Tuning a nanobody against a phosphoribulokinase/uridine kinase domain

The target is a phosphoribulokinase/uridine kinase domain-containing protein from an Oceanospirillaceae bacterium.

Target sequence: MSMITSQQLLQQLQQQSQSQDCVVVAIDGFAGAGKSTLAKWLKEHLSECQIMALDDFYQPLTNKQCSQLTEEAALQAYLPTQALAQQLLQPLQQGQSISWQAQDWLTKKLSPEKTIVPRGVILVDGVFSSHKDFRPWVDLRVLVSTPPATCSRRVLARPQPSADWFAHWQRTETWFHTHNKTGLCVDYVTTGSVPQDVKLDMD

Starting nanobody, numbered sequentially along the chain: QVQLVESGGGLVQAGDSLRLSCAASGRTYSIKSVGWFRQAPGKERERVASIDVSSGDTDYADSVKGRFTISRDNAKRTLYLQMNTLKPEDTAVYYCAANLDRPFLYWGQGTQVTVSS

Predicted starting complex, target first:
């Protein structure tokens, strides 16, 4: 694994997209690490870039599941990695457009249909995106390595979820990054810092 | 620290009205949807009413249609539930909830509504 700045990552992707029609990039890291900020910045600076946010695919767990499942089983319940790899990432790498709808957990309504075409840079943005089930279908893996204390501070600045749900999620992602040895299995590690041009949108 | 805080619950008679409020304290985030849920003793938490923030569409549980009205005051950053023609079956702890760009819902601590016959 190699350390990389956001600008060096941009240059790497610009070069790689000239030699490949479709470049699939996993962006992983703890909740609060800054993955989405990096992904949006890359999208704004690449000529052709699409984001597949894993937030669309996480499943809510019941209180019974939270109390009964091991972290490994909980991960599979939160995110069906094998099915997503087979139904979405594999077809994408085979040159097929993919589509899905996300369910709003509060209203139960489905989003409009979202589509990714197999062209340019595709950013798979989310916790668990470096999972082994995705690796055959991902060209590049990036870990945003924001210190855990900083991640926790950012998450805690938001309205709090129920204690059981949030604590279980945190335990599951901590288990995953330790067990997956994410820092050793990714191609690049970055702080996720981006140039200053986006601070004007913060109120 | 940011919190969702409900208020306006209490003990009322069947047929009465109550208005619940939910305020977000601290820094405000982009919200995709908001709603009210309730949980009676021994029962599962159920959705009562919701607003999709982008479309403004509202939705209600069948048991409260025509009696309850959800609304939002963007300037005050407050969610309301107007509950008319209350029935003993409406007795529950009422929770407000918000869906942000996150994998889970955010909940308030709840406010008790008790409707006596």
């Amino acid at each position: 694994m190699s350390m990389i700045t956001s600008q060096q990552l941009l240059q790497q992707l610009q070069q790689q997209s000239q030699s490949q029609d479709c470049v699939v990039v996993a962006i992983d890291g703890f909740a609060g690490a800054g993955k989405s900020t990096l992904a949006k910045w890359l999208k704004e600076h690449l000529s052709e870039c699409q984001i597949m946010a894993l937030d669309d695919f996480y499943q809510p767990l019941t209180n019974k599941q939270c109390s009964q499942l091991t972290e490994e089983a909980a991960l599979q319940a939160y995110l069906p990695t094998q099915a997503l790899a087979q139904q979405l990432l594999q077809p994408l790498q085979q040159g097929q457009s993919i589509s899905w709808q996300a369910q709003d957990w509060l209203t139960k309504k489905l989003s409009p249909e979202k589509t990714i075409v197999p062209r340019g840079v595709i950013l798979v943005d989310g916790v668990f995106s470096s999972h082994k089930d995705f690796r055959p279908w991902v060209d590049l893996r990036v870990l945003v390595s924001t210190p855990p204390a900083t991640c926790s501070r950012r998450v805690l600045a938001r309205p709090q979820p129920s204690a059981d749900w949030f604590a279980h999620w945190q335990r599951t992602e901590t288990w995953f990054h330790t067990h997956n040895k994410t820092g050793l299995c990714v191609d690049y590690v970055t702080t996720g810092s981006v140039p200053q041009d986006v601070k004007l949108d913060m109120d | 620290q940011v919190q969702l805080v409900e208020s306006g619950g209490g003990l009322v008679q069947a047929g009465d009205s109550l208005r619940l409020s939910c305020a977000a304290s601290g820094r405000t985030y982009s919200i995709k949807s908001v709603g009210w849920f309730r949980q009676a003793p021994g029962k599962e938490r159920e959705r009562v009413a919701s607003i999709d923030v982008s479309s403004g569409d509202t939705d209600y549980a069948d048991s409260v249609k025509g009696r309850f009205t959800i609304s939002r005051d963007n300037a005050k950053r407050t969610l309301y539930l107007q509950m008319n023609t209350l029935k003993p079956e409406d007795t529950a702890v009422y929770y407000c909830a918000a869906n942000l760009d996150r994998p889970f819902l955010y909940w308030g601590q709840g406010t008790q509504v008790t409707v006596s016959s």

All structures and outcomes here are computed predictions, and none has been tested in the lab.

Problem: Is the N99R+L105K design worth synthesizing for tighter binding?

Solution: Likely yes, as predicted binding improves. In the binder's CDR3 loop, R99 turns a hydrogen bond with target D104 into a salt bridge and adds contact with target W105. Binder K105 leaves target L106 for P60 and W165, and its backbone hydrogen-bonds to W165. Either swap could be responsible, and both are carried forward.

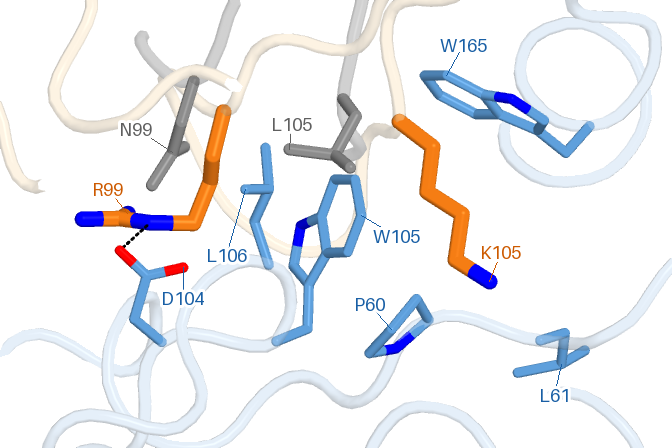
N99R+L105K near target P60, D104, W105 and W165, with old side chains gray, new ones orange and target residues blue. Throughout, dashed lines are the polar contacts of just the one model drawn; some don't hold up in repeat predictions, and the text doesn't count them.

Problem: Is S50Y+Y106L a better binder than the best design so far?

Solution: No, it is predicted to be far poorer, with no reliable bound pose. Beforehand, S50 in the binder's CDR2 rests against target T107, while binder Y106 only grazes target Q160 and W165. Tyrosine may be too bulky at 50, but the two effects cannot be separated.

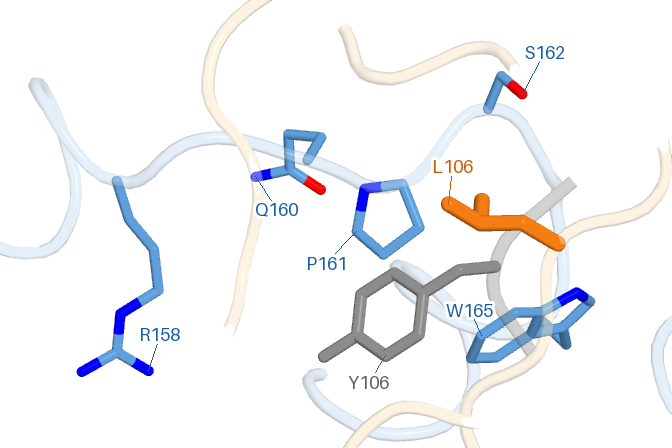
Y106L beside target Q160, P161 and W165.

Problem: R27I+R99E would impair recognition of the target. True?

Solution: True, modelled recognition suffers badly. In the binder's CDR1, I27 finds target P159 where arginine had no lasting contact. But binder E99 puts a negative charge beside target D104, replacing the salt bridge with a repulsion that probably outweighs the new packing.

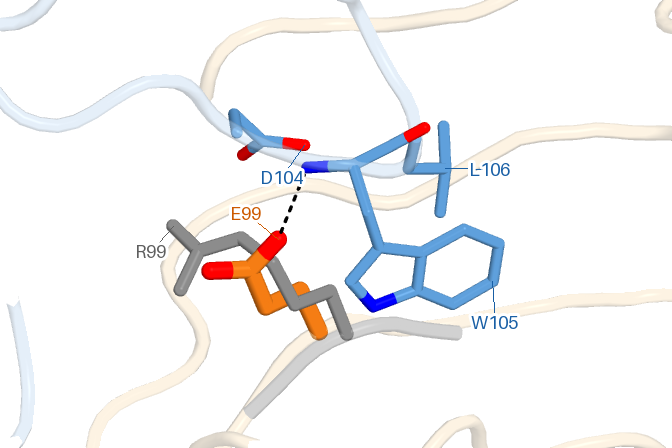
R99E beside target D104, W105 and L106.

Problem: What is the expected binding outcome of S50T+D101N?

Solution: Probably much weaker binding, and the complex cannot be modelled with confidence. Binder D101 lies near target D55, so removing its charge looks helpful, and threonine adds only a methyl group near target T107. The earlier contacts do not explain this result.

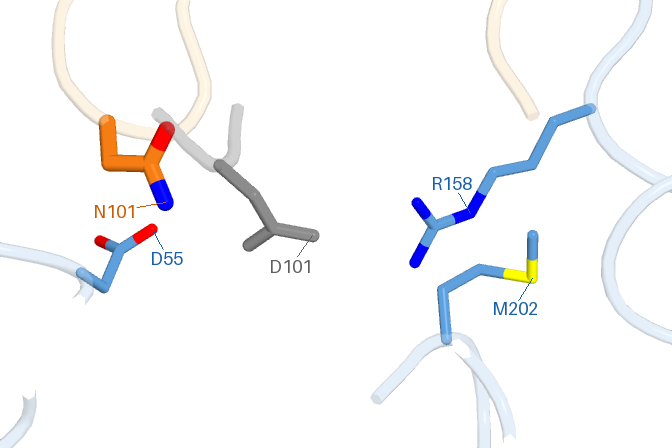
D101N laid onto the earlier pose, near target D55 and R158.

Problem: Relative to the best design so far, would K105M raise or lower binding?

Solution: Lower it sharply, the prediction says. Methionine touches target W105 and L106 but gives up lysine's contacts with P60 and W165. The pose shifts, and binder R102 loses its backbone hydrogen bond to target D55. Lysine seems to help hold the whole loop in this arrangement.

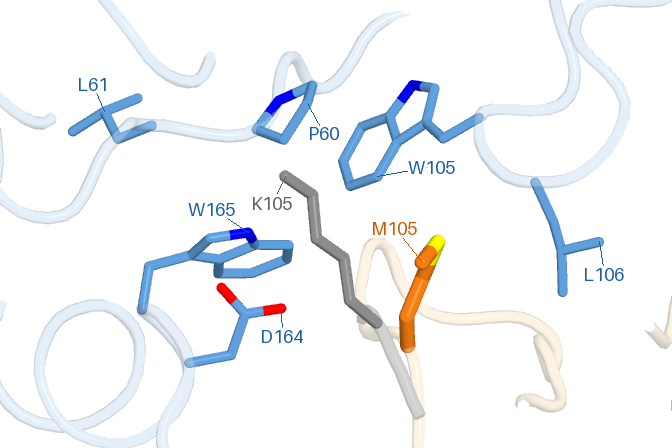
K105M among target P60, W105, L106 and W165.

Problem: If tighter binding is the goal, is K105L worth making?

Solution: No, it is expected to bind far worse. The restored leucine touches only L106 on the target, the pose moves, and binder R99 loses contact with target W105. This design is the start plus N99R alone, so the comparison shows that lysine matters in the N99R+L105K pair.

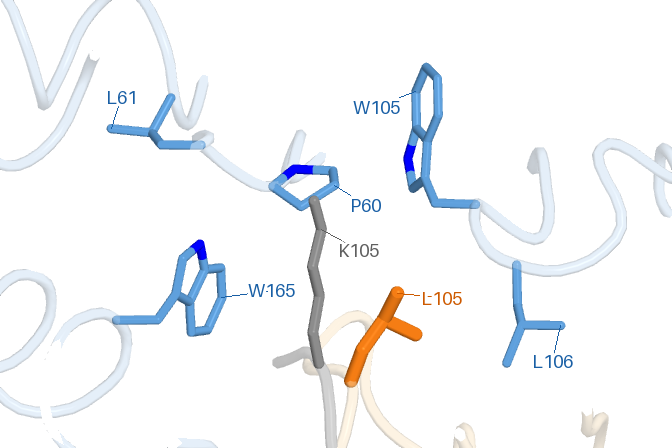
K105L near target P60, W105, L106 and W165.

Problem: Does K105R make a better binder than the best design so far?

Solution: No, it is computed to be a much poorer one. Arginine keeps the positive charge and still lies against target P60, W105 and W165, but the backbone hydrogen bond to W165 disappears. Charge alone appears insufficient, though such similar contacts hardly account for so large a drop.

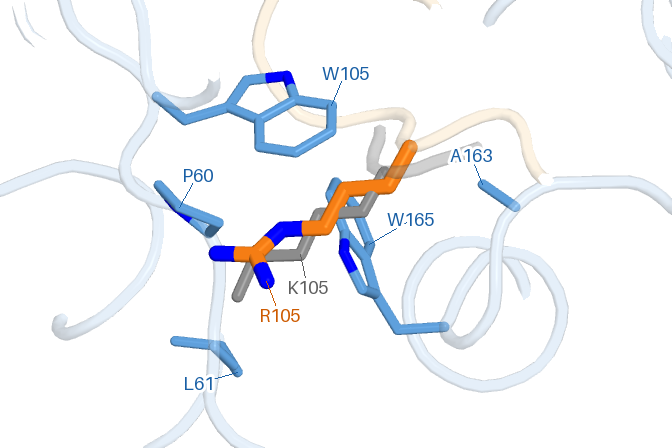
K105R beside target P60, W105 and W165.

Problem: Y29D+R102F would impair recognition. True?

Solution: Not true; predicted recognition improves. Binder position 102 gives up salt bridges with target D55 and D56, keeps its backbone hydrogen bond to D55, and now sets a ring among target Y58, Q59, P60, Y78, W105, W165 and W169. The pose shifts, with binder T58 and D59 meeting target K109.

Such an aromatic pocket should suit phenylalanine, which can be buried without the cost of stripping water from a charge. Binder position 29 has no stable contact before or after, so R102F is the likelier cause, although it is not tested alone. Both swaps are carried forward.

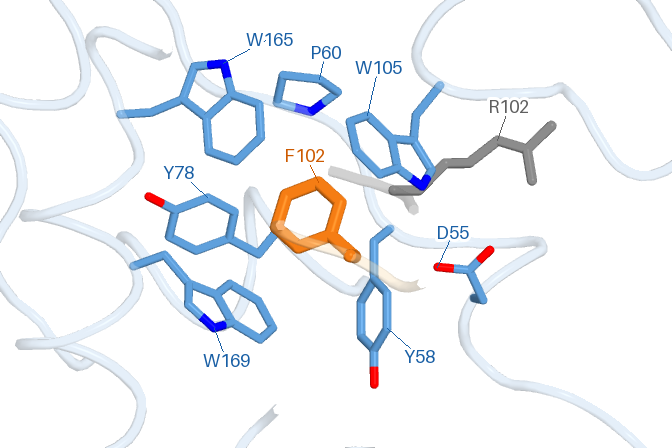
R102F among target D55, Y58, Y78, W105, W165 and W169.

Problem: What should we expect from R99Q+F102Y?

Solution: Greatly diminished binding is predicted, with no dependable pose. Binder R99 now pairs with both D55 and D104 on the target, and neutral glutamine cannot form those salt bridges. Tyrosine would also bring a hydroxyl into the aromatic pocket, perhaps without a partner. Either could be costly.

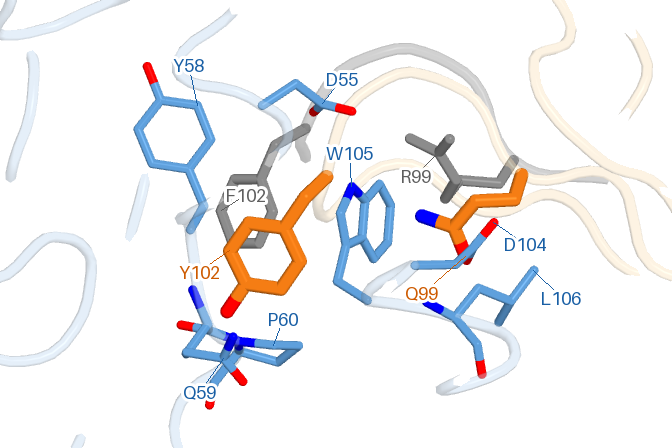
R99Q+F102Y laid onto the earlier pose, near target D55, Y58, D104 and W105.

Problem: Would D101V raise or lower binding against the best design so far?

Solution: Lower it, by a wide predicted margin. Valine rests against target D55 and removes the neighboring like charge, while binder F104 gains contact with target R158. These changes look favorable and leave the loss unexplained.

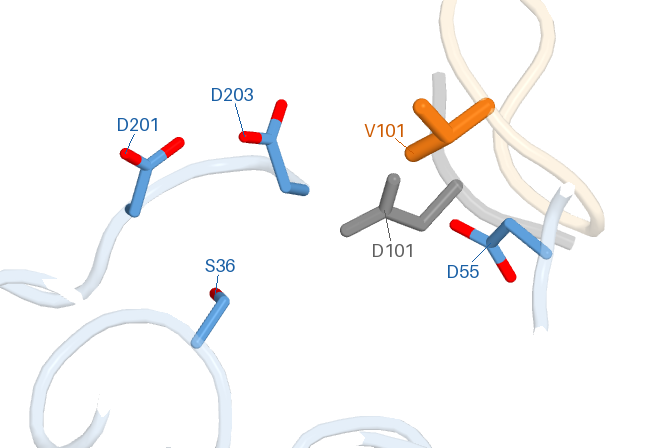
D101V beside target S36 and D55.

Problem: Is P103Y worth synthesizing for tighter binding?

Solution: No, predicted binding is far worse, and no convincing pose emerges. Binder P103 nestles against target A31, W165, F166 and W169. Proline is compact and restricts the backbone, so tyrosine may crowd the site or loosen the turn next to binder F102.

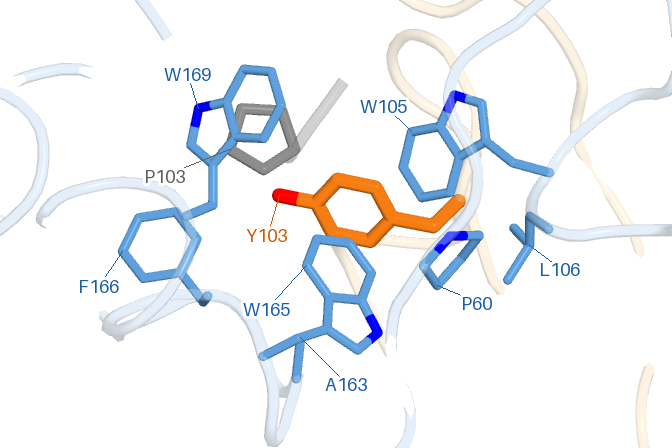
P103Y laid onto the earlier pose, near target W165, F166 and W169.

Problem: Does R99D+F104S bind better than the best design so far?

Solution: No, it is modelled as far poorer and cannot be placed reliably. Aspartate would face the target's acidic D55 and D104, while serine removes a ring that touches target A31, V155 and F166. Both repulsion and lost hydrophobic contact are plausible causes.

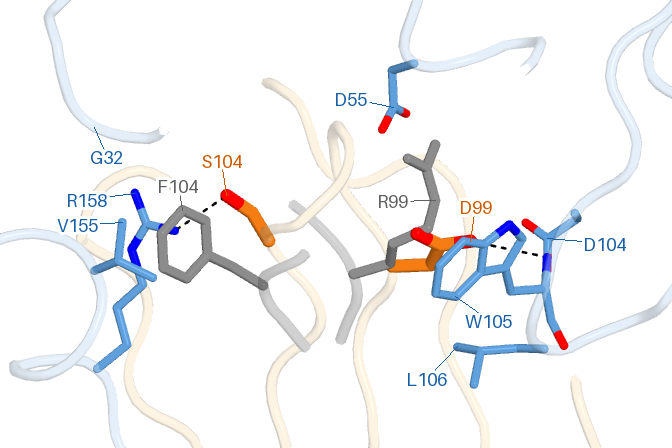
R99D+F104S near target D55, D104 and V155.

Problem: P103F+K105F would impair recognition of the target. True?

Solution: True, predicted recognition falls steeply, leaving the pose uncertain. The binder loses its proline and the lysine that now touches target W105 and A163. The resemblance to P103Y points toward position 103, though the second ring may contribute.

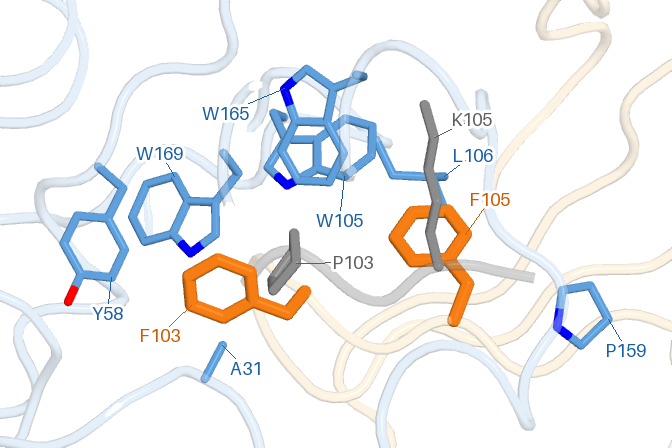
P103F+K105F near target A31, W105, W165 and W169.

Problem: What is the expected outcome of R99G+F102P?

Solution: Binding is expected to be much weaker. Glycine forfeits both salt bridges and only brushes target W105 and L106, while proline skims target D55 and Y58 instead of filling the pocket. The binder shifts and picks up contacts elsewhere, which apparently cannot compensate.

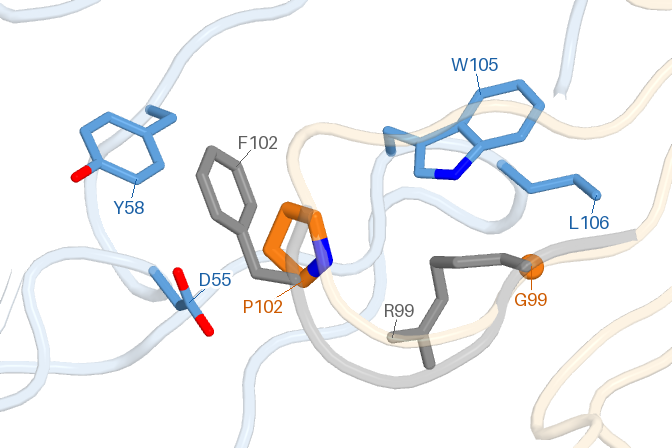
R99G+F102P with the old binder laid onto the new pose, near target D55, Y58, W105 and L106.

Problem: Made in the best design so far, would K105L raise or lower binding?

Solution: Raise it, according to the prediction. Leucine keeps the contacts with target W105 and A163, adds L106, and hydrogen-bonds through its backbone to target S162, although binder R47 loses a hydrogen bond to target T107.

The same swap does badly before Y29D+R102F. In the shifted pose, lysine no longer reaches target P60 or W165, so there is probably less to lose by replacing it with a hydrophobic side chain. Leucine is carried forward.

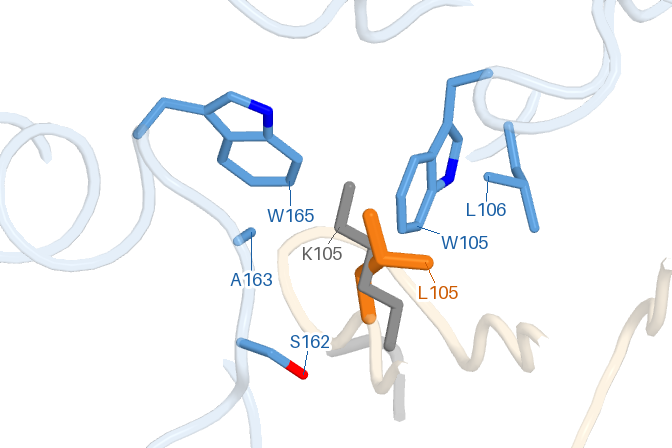
K105L among target W105, L106, S162 and A163.

Problem: Is F102V+Y106V a better binder than the best design so far?

Solution: No, it is predicted to be far poorer, without a trustworthy pose. Valine is probably too short to span the pocket that binder F102 fills. Binder Y106 also loses the ring that lies against target P161, so neither swap takes the blame alone.

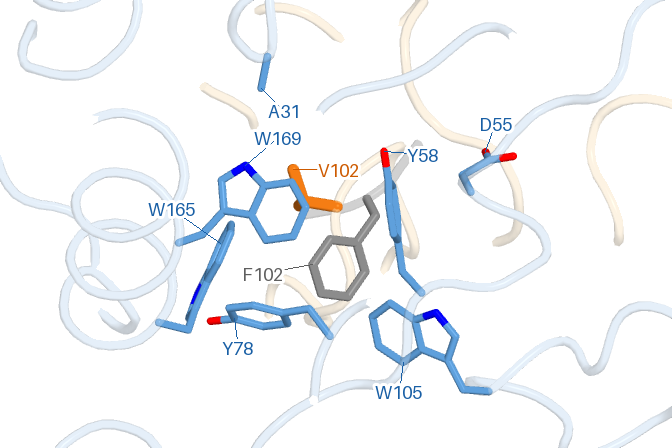
F102V among target Y58, Y78, W105, W165 and W169.

Problem: Would P103H impair recognition?

Solution: Yes, severely in the prediction, and the binder finds no clear placement. Histidine is smaller than tyrosine or phenylalanine yet also fares badly at the site by target W165, F166 and W169. All three results fit a need for proline's shape or rigidity, though no small replacement is tested.

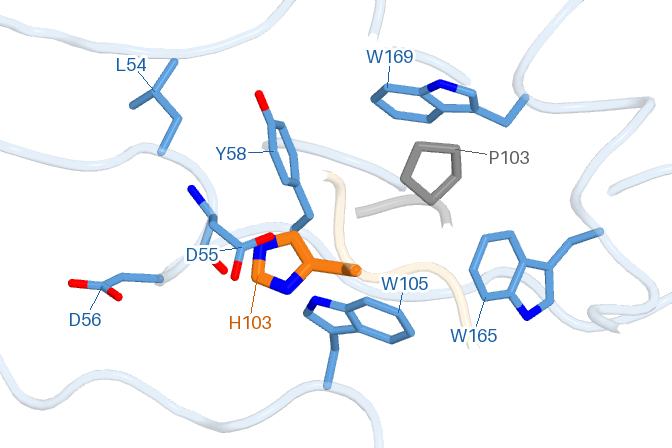
P103H laid onto the earlier pose, near target D55, Y58, W165 and W169.

Problem: R99Y would weaken recognition of the target. True?

Solution: True, computed recognition is far worse, with no credible pose. Tyrosine might still lie against target W105 and L106, but it cannot form arginine's salt bridges with target D55 and D104. As a lone swap, it gives the clearest sign that binder R99 matters.

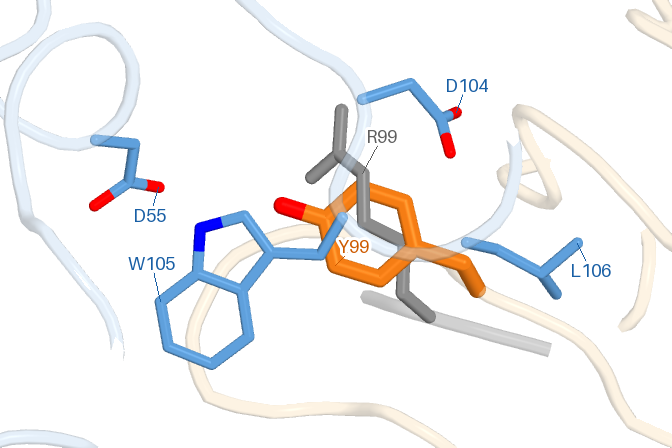
R99Y beside target D55, D104, W105 and L106.

The best design overall is Y29D+N99R+R102F, with position 105 back at its original leucine. It is predicted to bind far better than the start, and its interface is modelled with confidence.

Final sequence: QVQLVESGGGLVQAGDSLRLSCAASGRTDSIKSVGWFRQAPGKERERVASIDVSSGDTDYADSVKGRFTISRDNAKRTLYLQMNTLKPEDTAVYYCAARLDFPFLYWGQGTQVTVSS

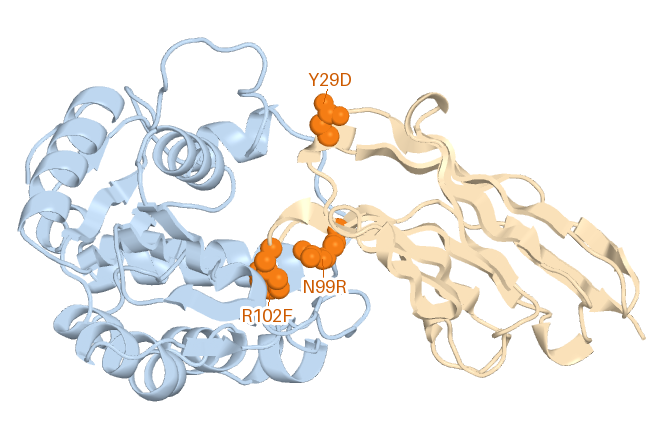
The final complex, with the target pale blue, the binder pale orange and the side chains that differ from the start as orange spheres.

The predictions favor a binder whose CDR3 meets the target's acidic residues with charge and its aromatic ones with hydrophobic bulk. That means arginine at 99 to bridge target D55 and D104, phenylalanine at 102 to fill the pocket lined by target Y58, Y78, W105, W165 and W169, and proline at 103 beside it. Once that pose is established, leucine beats lysine at 105, next to target W105 and L106. Binder F104 and Y106 add packing around target P161, though neither is tested alone.

The predictions argue against acidic or neutral replacements at binder position 99 and aromatic rings at 103. Designs that shrink F102 or add a hydroxyl to it also fare poorly, always alongside a second swap. Binder D101 looks best left in place, despite its closeness to target D55.